A target that presents an exposed β-strand poses a double chemical problem: a binder must satisfy its backbone hydrogen bonds while fitting the greasy and charged side chains around it. Here the target was an FeS cluster biogenesis domain-containing protein from Bacteroidota, and its partner an 86-residue minibinder.

Target sequence: MPVTKDTQCPVVITPEALSQIRQIIYQKGIATGTYGLRIGTKGGGCAGASFLLGFDTPKSTDQTYQVEEIPVFIEKKHLMYVLGLELDYQSGEESGFVFQNKG

Starting binder: HRLRRYSIDVDLTDANGDTFPFLVMLERRIGEDVEIDTSLDGEDVTLRARIRREGDRLYVDLEVINRPDVSATGSVKPGAAAAADQ

Backbone model:
């Protein structure tokens, strides 16, 4: 079935996470015309899921999304594992990005 | 050791000396080796990681095993506390 829009990223990126991503892009001088946010998984066969977040250029195997001004790349083989995830940023004692399953 | 959530902040450094941030969120036991597959500039990067505890501090050993021109440095902390929502 064809996808009617590329703007519906399967991972929900919270405003807190997006703010931190922008901060990294600015501080590192990342060119968003070339690089985007890569979201991935190592698969779920071991004890617990592993999720990946980084900056990279697109691959031919990616589905590409746009979250505001930021391109997001997710390999097609990972889509079923990331559908419905939330990427958040938590501050406090253990600050950092987190992936949460909204279920 | 029990399965626990950890967050590993990695800087990948390419042959030009440019650094790129990379995050891994995973559940592992202390002392277990794990291979983490990611990419840089469209090419595969495989990291081998091991989390160690020394006293009340956590350390991570990182090695890029398939690209000799890419290096990795990083730190590890406990994953977000889940039981008591903030």
């Amino acid at each position: 079935m064809p996808v009617t829009k590329d703007t519906q990223c399967p991972v929900v990126i919270t405003p807190e996470a997006l703010s931190q991503i922008r901060q990294i892009i600015y501080q590192k001088g990342i060119a968003t015309g070339t690089y985007g946010l890569r979201i991935g998984t190592k698969g779920g066969g071991c004890a617990g899921a592993s999720f990946l977040l980084g900056f990279d250029t697109p691959k031919s195997t990616d589905q590409t999304y746009q979250v505001e001004e930021i391109p997001v790349f997710i390999e097609k083989k990972h889509l079923m594992y990331v559908l419905g995830l939330e990427l958040d940023y938590q501050s406090g004692e253990e600050s950092g990005f987190v992936f949460q399953n909204k279920g | 050791h029990r399965l626990r959530r950890y967050s590993i902040d990695v800087d990948l450094t390419d042959a030009n000396g440019d650094t790129f941030p990379f995050l891994v969120m995973l559940e592992r036991r202390i002392g277990e080796d794990v291979e983490i597959d990611t990419s840089l500039d469209g090419e595969d990067v495989t990291l081998r990681a091991r989390i160690r505890r020394e006293g009340d501090r956590l350390y991570v050993d990182l090695e890029v095993i398939n690209r000799p021109d890419v290096s990795a440095t990083g730190s590890v902390k406990p994953g977000a506390a889940a039981a008591a929502d903030q």

Initially, the binder's second strand paired with target F51 and L53, while a nearby loop met target D56. All structures and binding changes came from computational prediction, and none was measured. Each trial edited the current lead, the best binder up to that point.

## Trial 1: M25V/D41H/G79K

In strand 2, M25 paired with target F51 and touched target V98 and F99. Loop residue D41 hydrogen-bonded to target Y35 and D56; G79, in another loop, had no regular partner. When these edits were introduced, predicted binding hardly changed, and the starting design stayed.

V25 lost target V98 and H41 lost target Y35, but a like-charge pairing with target D56 disappeared and K79 bonded to target E94's backbone. Gains and losses may have cancelled.

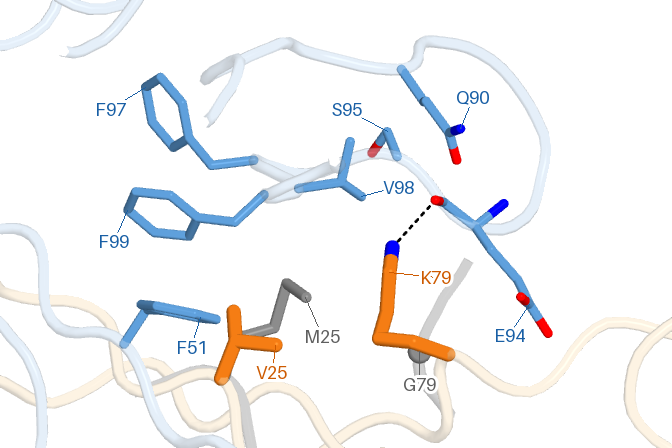
M25V and G79K near target F51, E94 and F99, with old side chains gray, new ones orange and target residues blue. Only one of the repeated predictions is pictured each time, with dashes for its possible hydrogen bonds; the text goes by what most predictions agree on, which may be fewer bonds.

## Trial 2: D37Y/G42N

D37 in strand 3 grazed target L52, and the loop backbone at G42 bonded to target D56 and T57. The edits left the modelled hold looser and were discarded.

No reliable pose emerged, so contacts could not explain the loss.

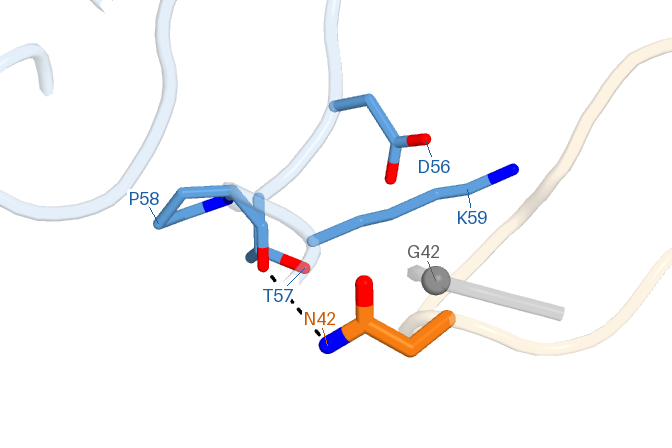
G42N beside target D56 and T57.

## Trial 3: F22W

F22, in strand 2, rested against target L52 and L53. Predicted affinity improved, and F22W entered the current lead.

Tryptophan retained both contacts and added target R38 and G54. Its broader ring probably covered more of the strand, where glycine leaves room and arginine offers a flat face.

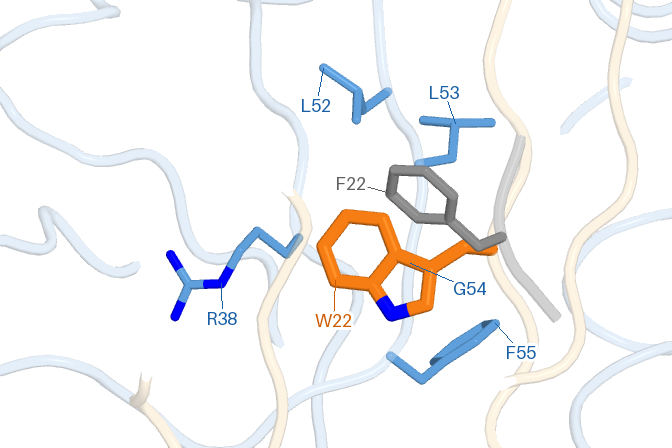
F22W with target R38, L52, L53 and G54.

## Trial 4: S7N/D18R

Neither S7 in strand 1 nor D18 in strand 2 consistently reached the target. The computed verdict was improved binding, and both edits were kept.

N7 hydrogen-bonded to target F97's backbone, R18 brushed target Y35, and binder I36 met target L52. Asparagine's longer reach plausibly helped, although neither edit was tested alone.

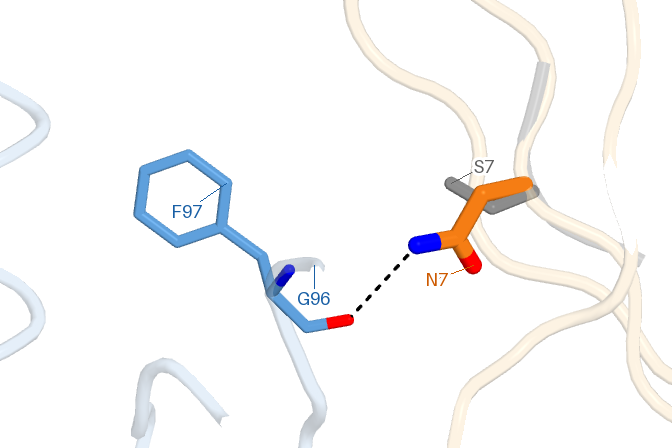
S7N beside target G96 and F97.

## Trial 5: W22Y/E27N/G42Y

W22 covered target R38 and L52 through G54, while E27, further along strand 2, skimmed target A47 through A49. G42 bonded to target D56 and T57. Against the current lead, this was predicted to be a far poorer binder, and it was dropped.

Y22 bonded to target D56 but lost target R38 and L53; Y42 gained target P58 but lost the backbone bond to target D56. N27 bonded to target A47 and S50. The additions apparently could not repay a smaller ring and an altered loop.

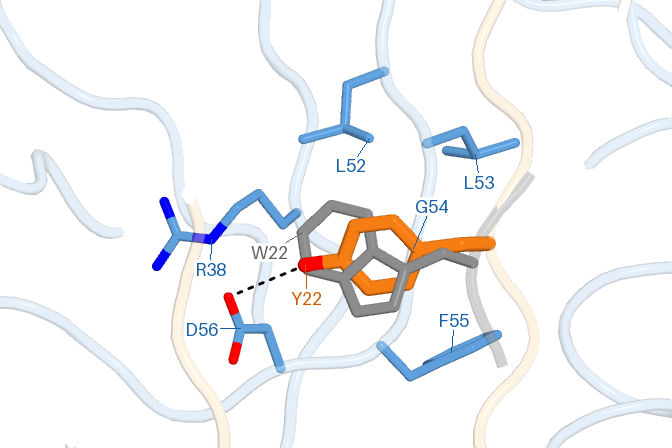
W22Y among target R38, L52 and D56.

## Trial 6: L26M/D41L/K77A

L26 in strand 2 touched target S50, D41's backbone bonded to target D56, and K77 in strand 6 bonded to target S95's backbone. With these edits introduced, the prediction was impairment, and none was retained.

M26 and L41 preserved their contacts, L41 adding target Y35. Alanine could not replace lysine's hydrogen bond, and binder I36 left target L52; either loss may have mattered.

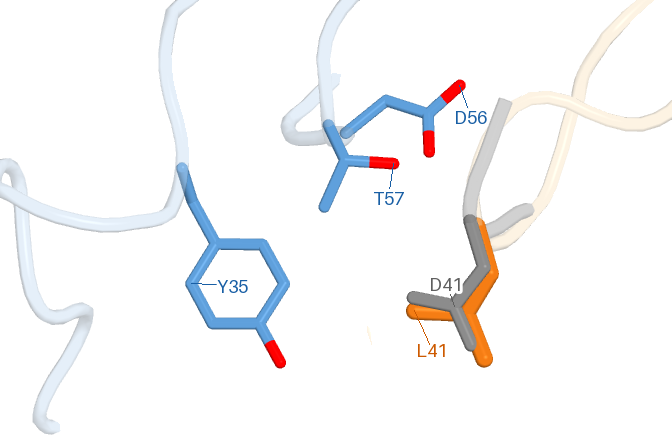
D41L near target Y35, D56 and T57.

## Trial 7: F20L/P21Y/M25L

Along strand 2, F20 touched target Y35, P21 met target K28 and I30, and M25 lay among target F51, L53, F97 and F99. The edits left the predicted hold much looser, so the current lead stood.

The binder shifted: Y21 took over target Y35, L20 disengaged, and L25 made only glancing contact. Backbone pairing with target F51 and L53 vanished, suggesting that the original side chains together had kept the strands aligned.

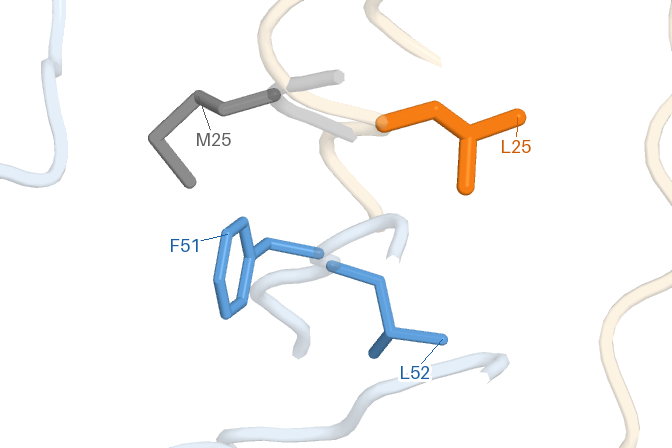
M25L near target F51 and L52, with the old binder superimposed on the new pose.

## Trial 8: L23I/S71T/A80P

L23 in strand 2 paired with target L53, its side chain touching that residue and target F97. S71 in strand 6 lacked a stable partner, and loop residue A80 met target Q90. Computed affinity improved, and all three edits were carried forward.

I23 kept the pairing and the target F97 contact, while T71 remained unengaged. P80 spread across target Q90, G96 and V98, its ring perhaps adding surface while stiffening the loop.

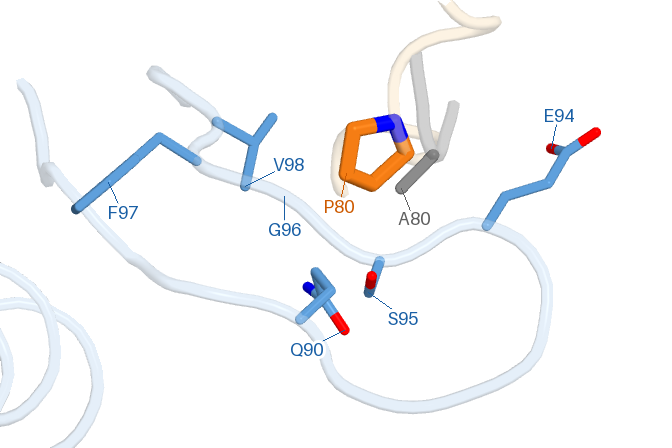
A80P with target Q90, G96 and V98.

## Trial 9: W22S/K77Q

W22 lay across target R38 and L52 through G54, and K77 bonded to target S95. The predicted verdict was reduced binding, and the pair was rejected.

S22 only skimmed the strand, Q77 lost the bond, and binder V24 and I36 left target L52. New contacts from binder T38 and S39 seemingly could not compensate.

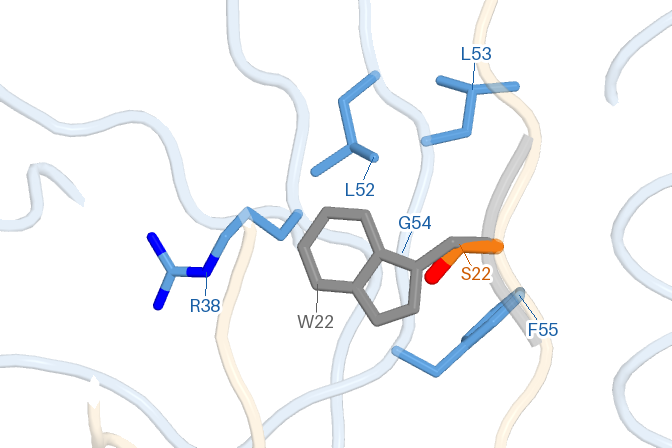
W22S opposite target R38, L52 and G54.

## Trial 10: F20L/P21D

F20 leaned on target Y35, and P21 nestled against target I24, K28 and I30. Against the current lead, the variant was modelled as a poorer binder and set aside.

L20 kept only faint contacts. D21 formed a salt bridge with target K28, but binder D11 lost its own, so nonpolar contact was probably surrendered for little electrostatic gain.

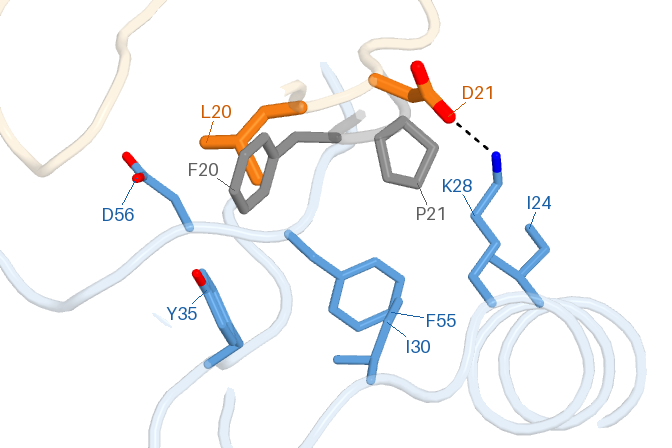
P21D and F20L near target I24, K28, I30 and Y35.

## Trial 11: M25F/P80A

M25 touched target F51 through L53 and F97 through F99; P80 covered target Q90, G96 and V98. Once the edits were introduced, expected binding declined, and neither was kept.

F25 maintained backbone pairing but lost target L52 and V98, while A80 scarcely reached its neighbours. Binder E35 and D37 also lost salt bridges to target K42. A rigid phenyl ring may have fitted less well than flexible methionine, though removing proline confounded the comparison.

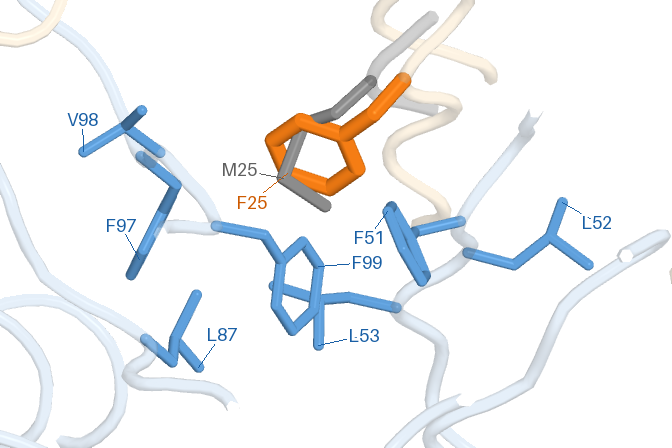
M25F among target F51, L53, F97 and F99.

## Trial 12: N7Y

N7 hydrogen-bonded to the backbone of target F97. N7Y left the computed hold looser, and asparagine stayed.

Tyrosine touched target F97 and V98 and bonded to target F99's backbone. Despite further gains elsewhere, binder M25 lost target L52 and L53, and binder D11 lost its salt bridge. The bulky ring probably unsettled the surrounding fit.

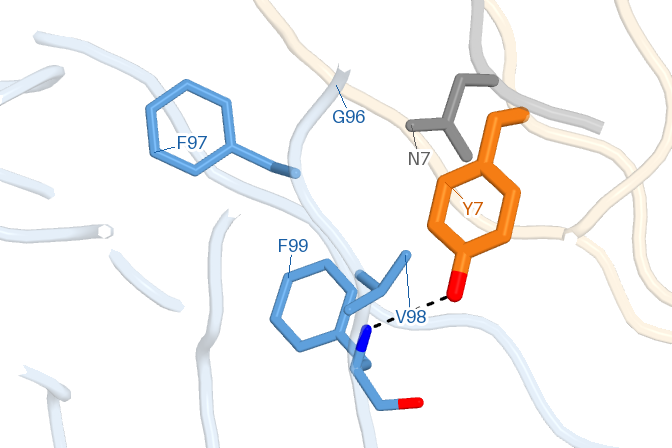
N7Y beside target F97, V98 and F99.

## Trial 13: P21V/E35L/G42Y

P21 contacted target I24, K28 and I30, E35 in strand 3 formed a salt bridge with target K42, and G42 bonded to target D56 and T57. Predicted affinity was compromised, and the current lead remained.

V21 paired with target F55's backbone but lost target I24 and I30. L35 forfeited the salt bridge, and Y42 merely rested on target T57. Any of these losses could have contributed.

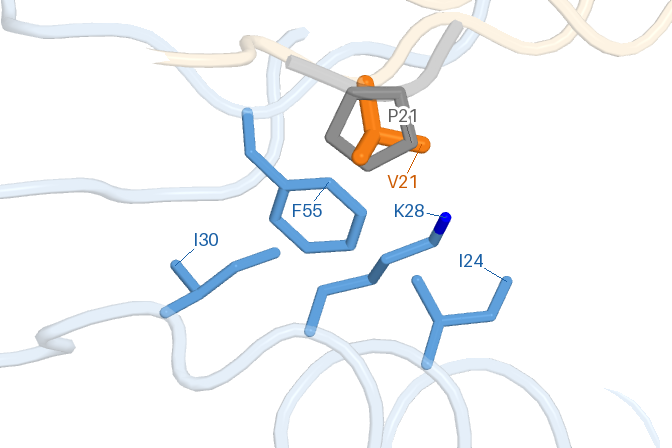
P21V with target I24, K28, I30 and F55.

## Trial 14: L40H

L40, in strand 3, lightly brushed target D56. The modelled verdict was essentially unchanged binding, and leucine was retained.

Histidine made equally slight contact, consistent with a position contributing little direct recognition.

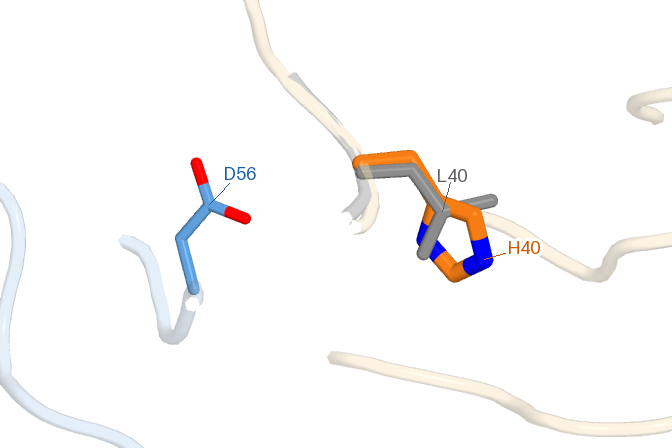
L40H beside target D56.

## Trial 15: E27T/A82S/A84L

E27 grazed target A47 and A49. In the binder's tail, A82 skimmed target V98 through Q100, and A84 had no lasting contact. Against the current lead, this was predicted to be a better binder, and it took over.

T27 remained peripheral, S82 bonded to target F99's backbone, and L84 settled among target F51, L85, F99 and Q100. Anchoring the tail on this largely nonpolar patch likely outweighed losses such as binder A83's bond to target Q100, though no edit was isolated.

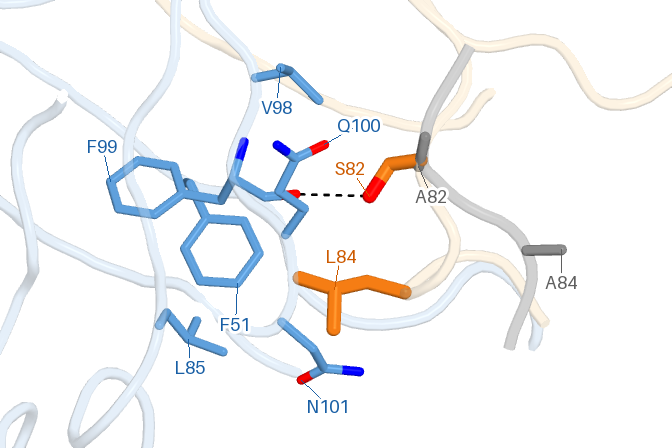
A84L and A82S near target F51, L85, F99 and Q100, with the old binder superimposed on the new pose.

## Trial 16: R5G/L40E

R5 in strand 1 just reached target V98, as L40 did target D56. When both edits were introduced, predicted binding fell sharply, and they were abandoned.

G5 lost contact, E40 stayed marginal, and binder R4 gained a salt bridge to target E94, which hardly explained the fall. Glycine may have destabilized its strand, or glutamate repelled target D56.

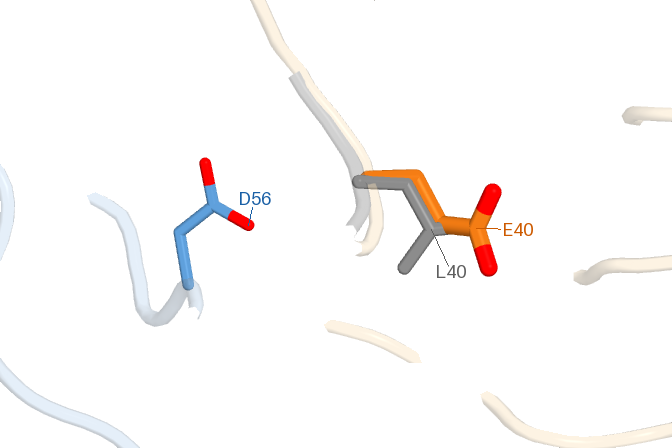
L40E beside target D56.

## Trial 17: N7T/F20W/I23R

N7 bonded to target F97, F20 touched target Y35, and I23 paired with target L53 while contacting target F97. The edits left the expected hold far looser and were not adopted.

T7 lost its bond, while R23 made one to target F97's backbone. W20 reached target I30, but binder P21 lost target I24 and I30, and binder D11 lost its salt bridge. Charge in a greasy site and crowding by tryptophan were both plausible causes.

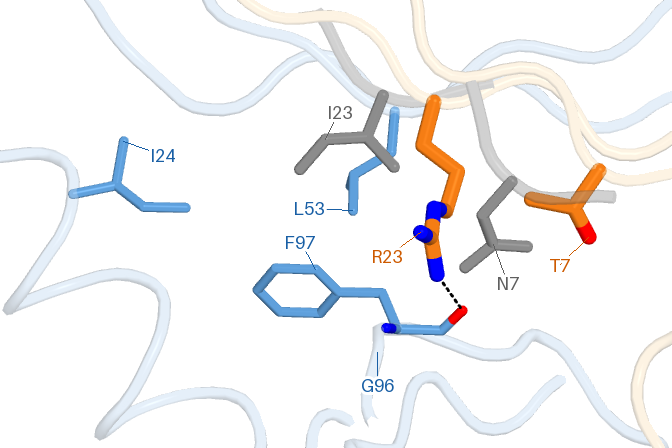
I23R and N7T near target L53 and F97.

## What the target favored

The best design came from trial 15 and was predicted to bind far better than the start. It carried S7N/D18R/F22W/L23I/E27T/S71T/A80P/A82S/A84L.

Final binder: HRLRRYNIDVDLTDANGRTFPWIVMLTRRIGEDVEIDTSLDGEDVTLRARIRREGDRLYVDLEVINRPDVTATGSVKPGPASALDQ

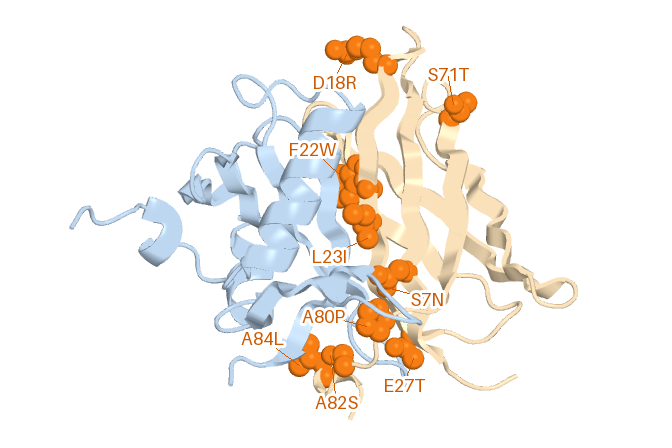
The final complex, with the target pale blue, the binder pale orange and side chains changed from the start as orange spheres.

The predictions favored a binder strand paired through positions 21, 23 and 25 with target F55, L53 and F51. Its preferred side chains were nonpolar: phenylalanine at 20, proline at 21, an aliphatic residue at 23, methionine at 25 and, most directly supported, tryptophan at 22.

Around this core, they favored binder N7, K77 and S82 bonding to the target's backbone, glycine at 42, and acids at 11, 35, 37 and 44 facing target lysines. Binder P80 and L84 extended the nonpolar contact along the tail.

They disfavored tyrosine at binder position 7 and, on the evidence of combined edits only, smaller residues at 22, charge at 21 or 23, larger residues at 42, and glycine at 5 together with glutamate at 40. Extra contacts were generally not expected to help when the central strand lost its fit.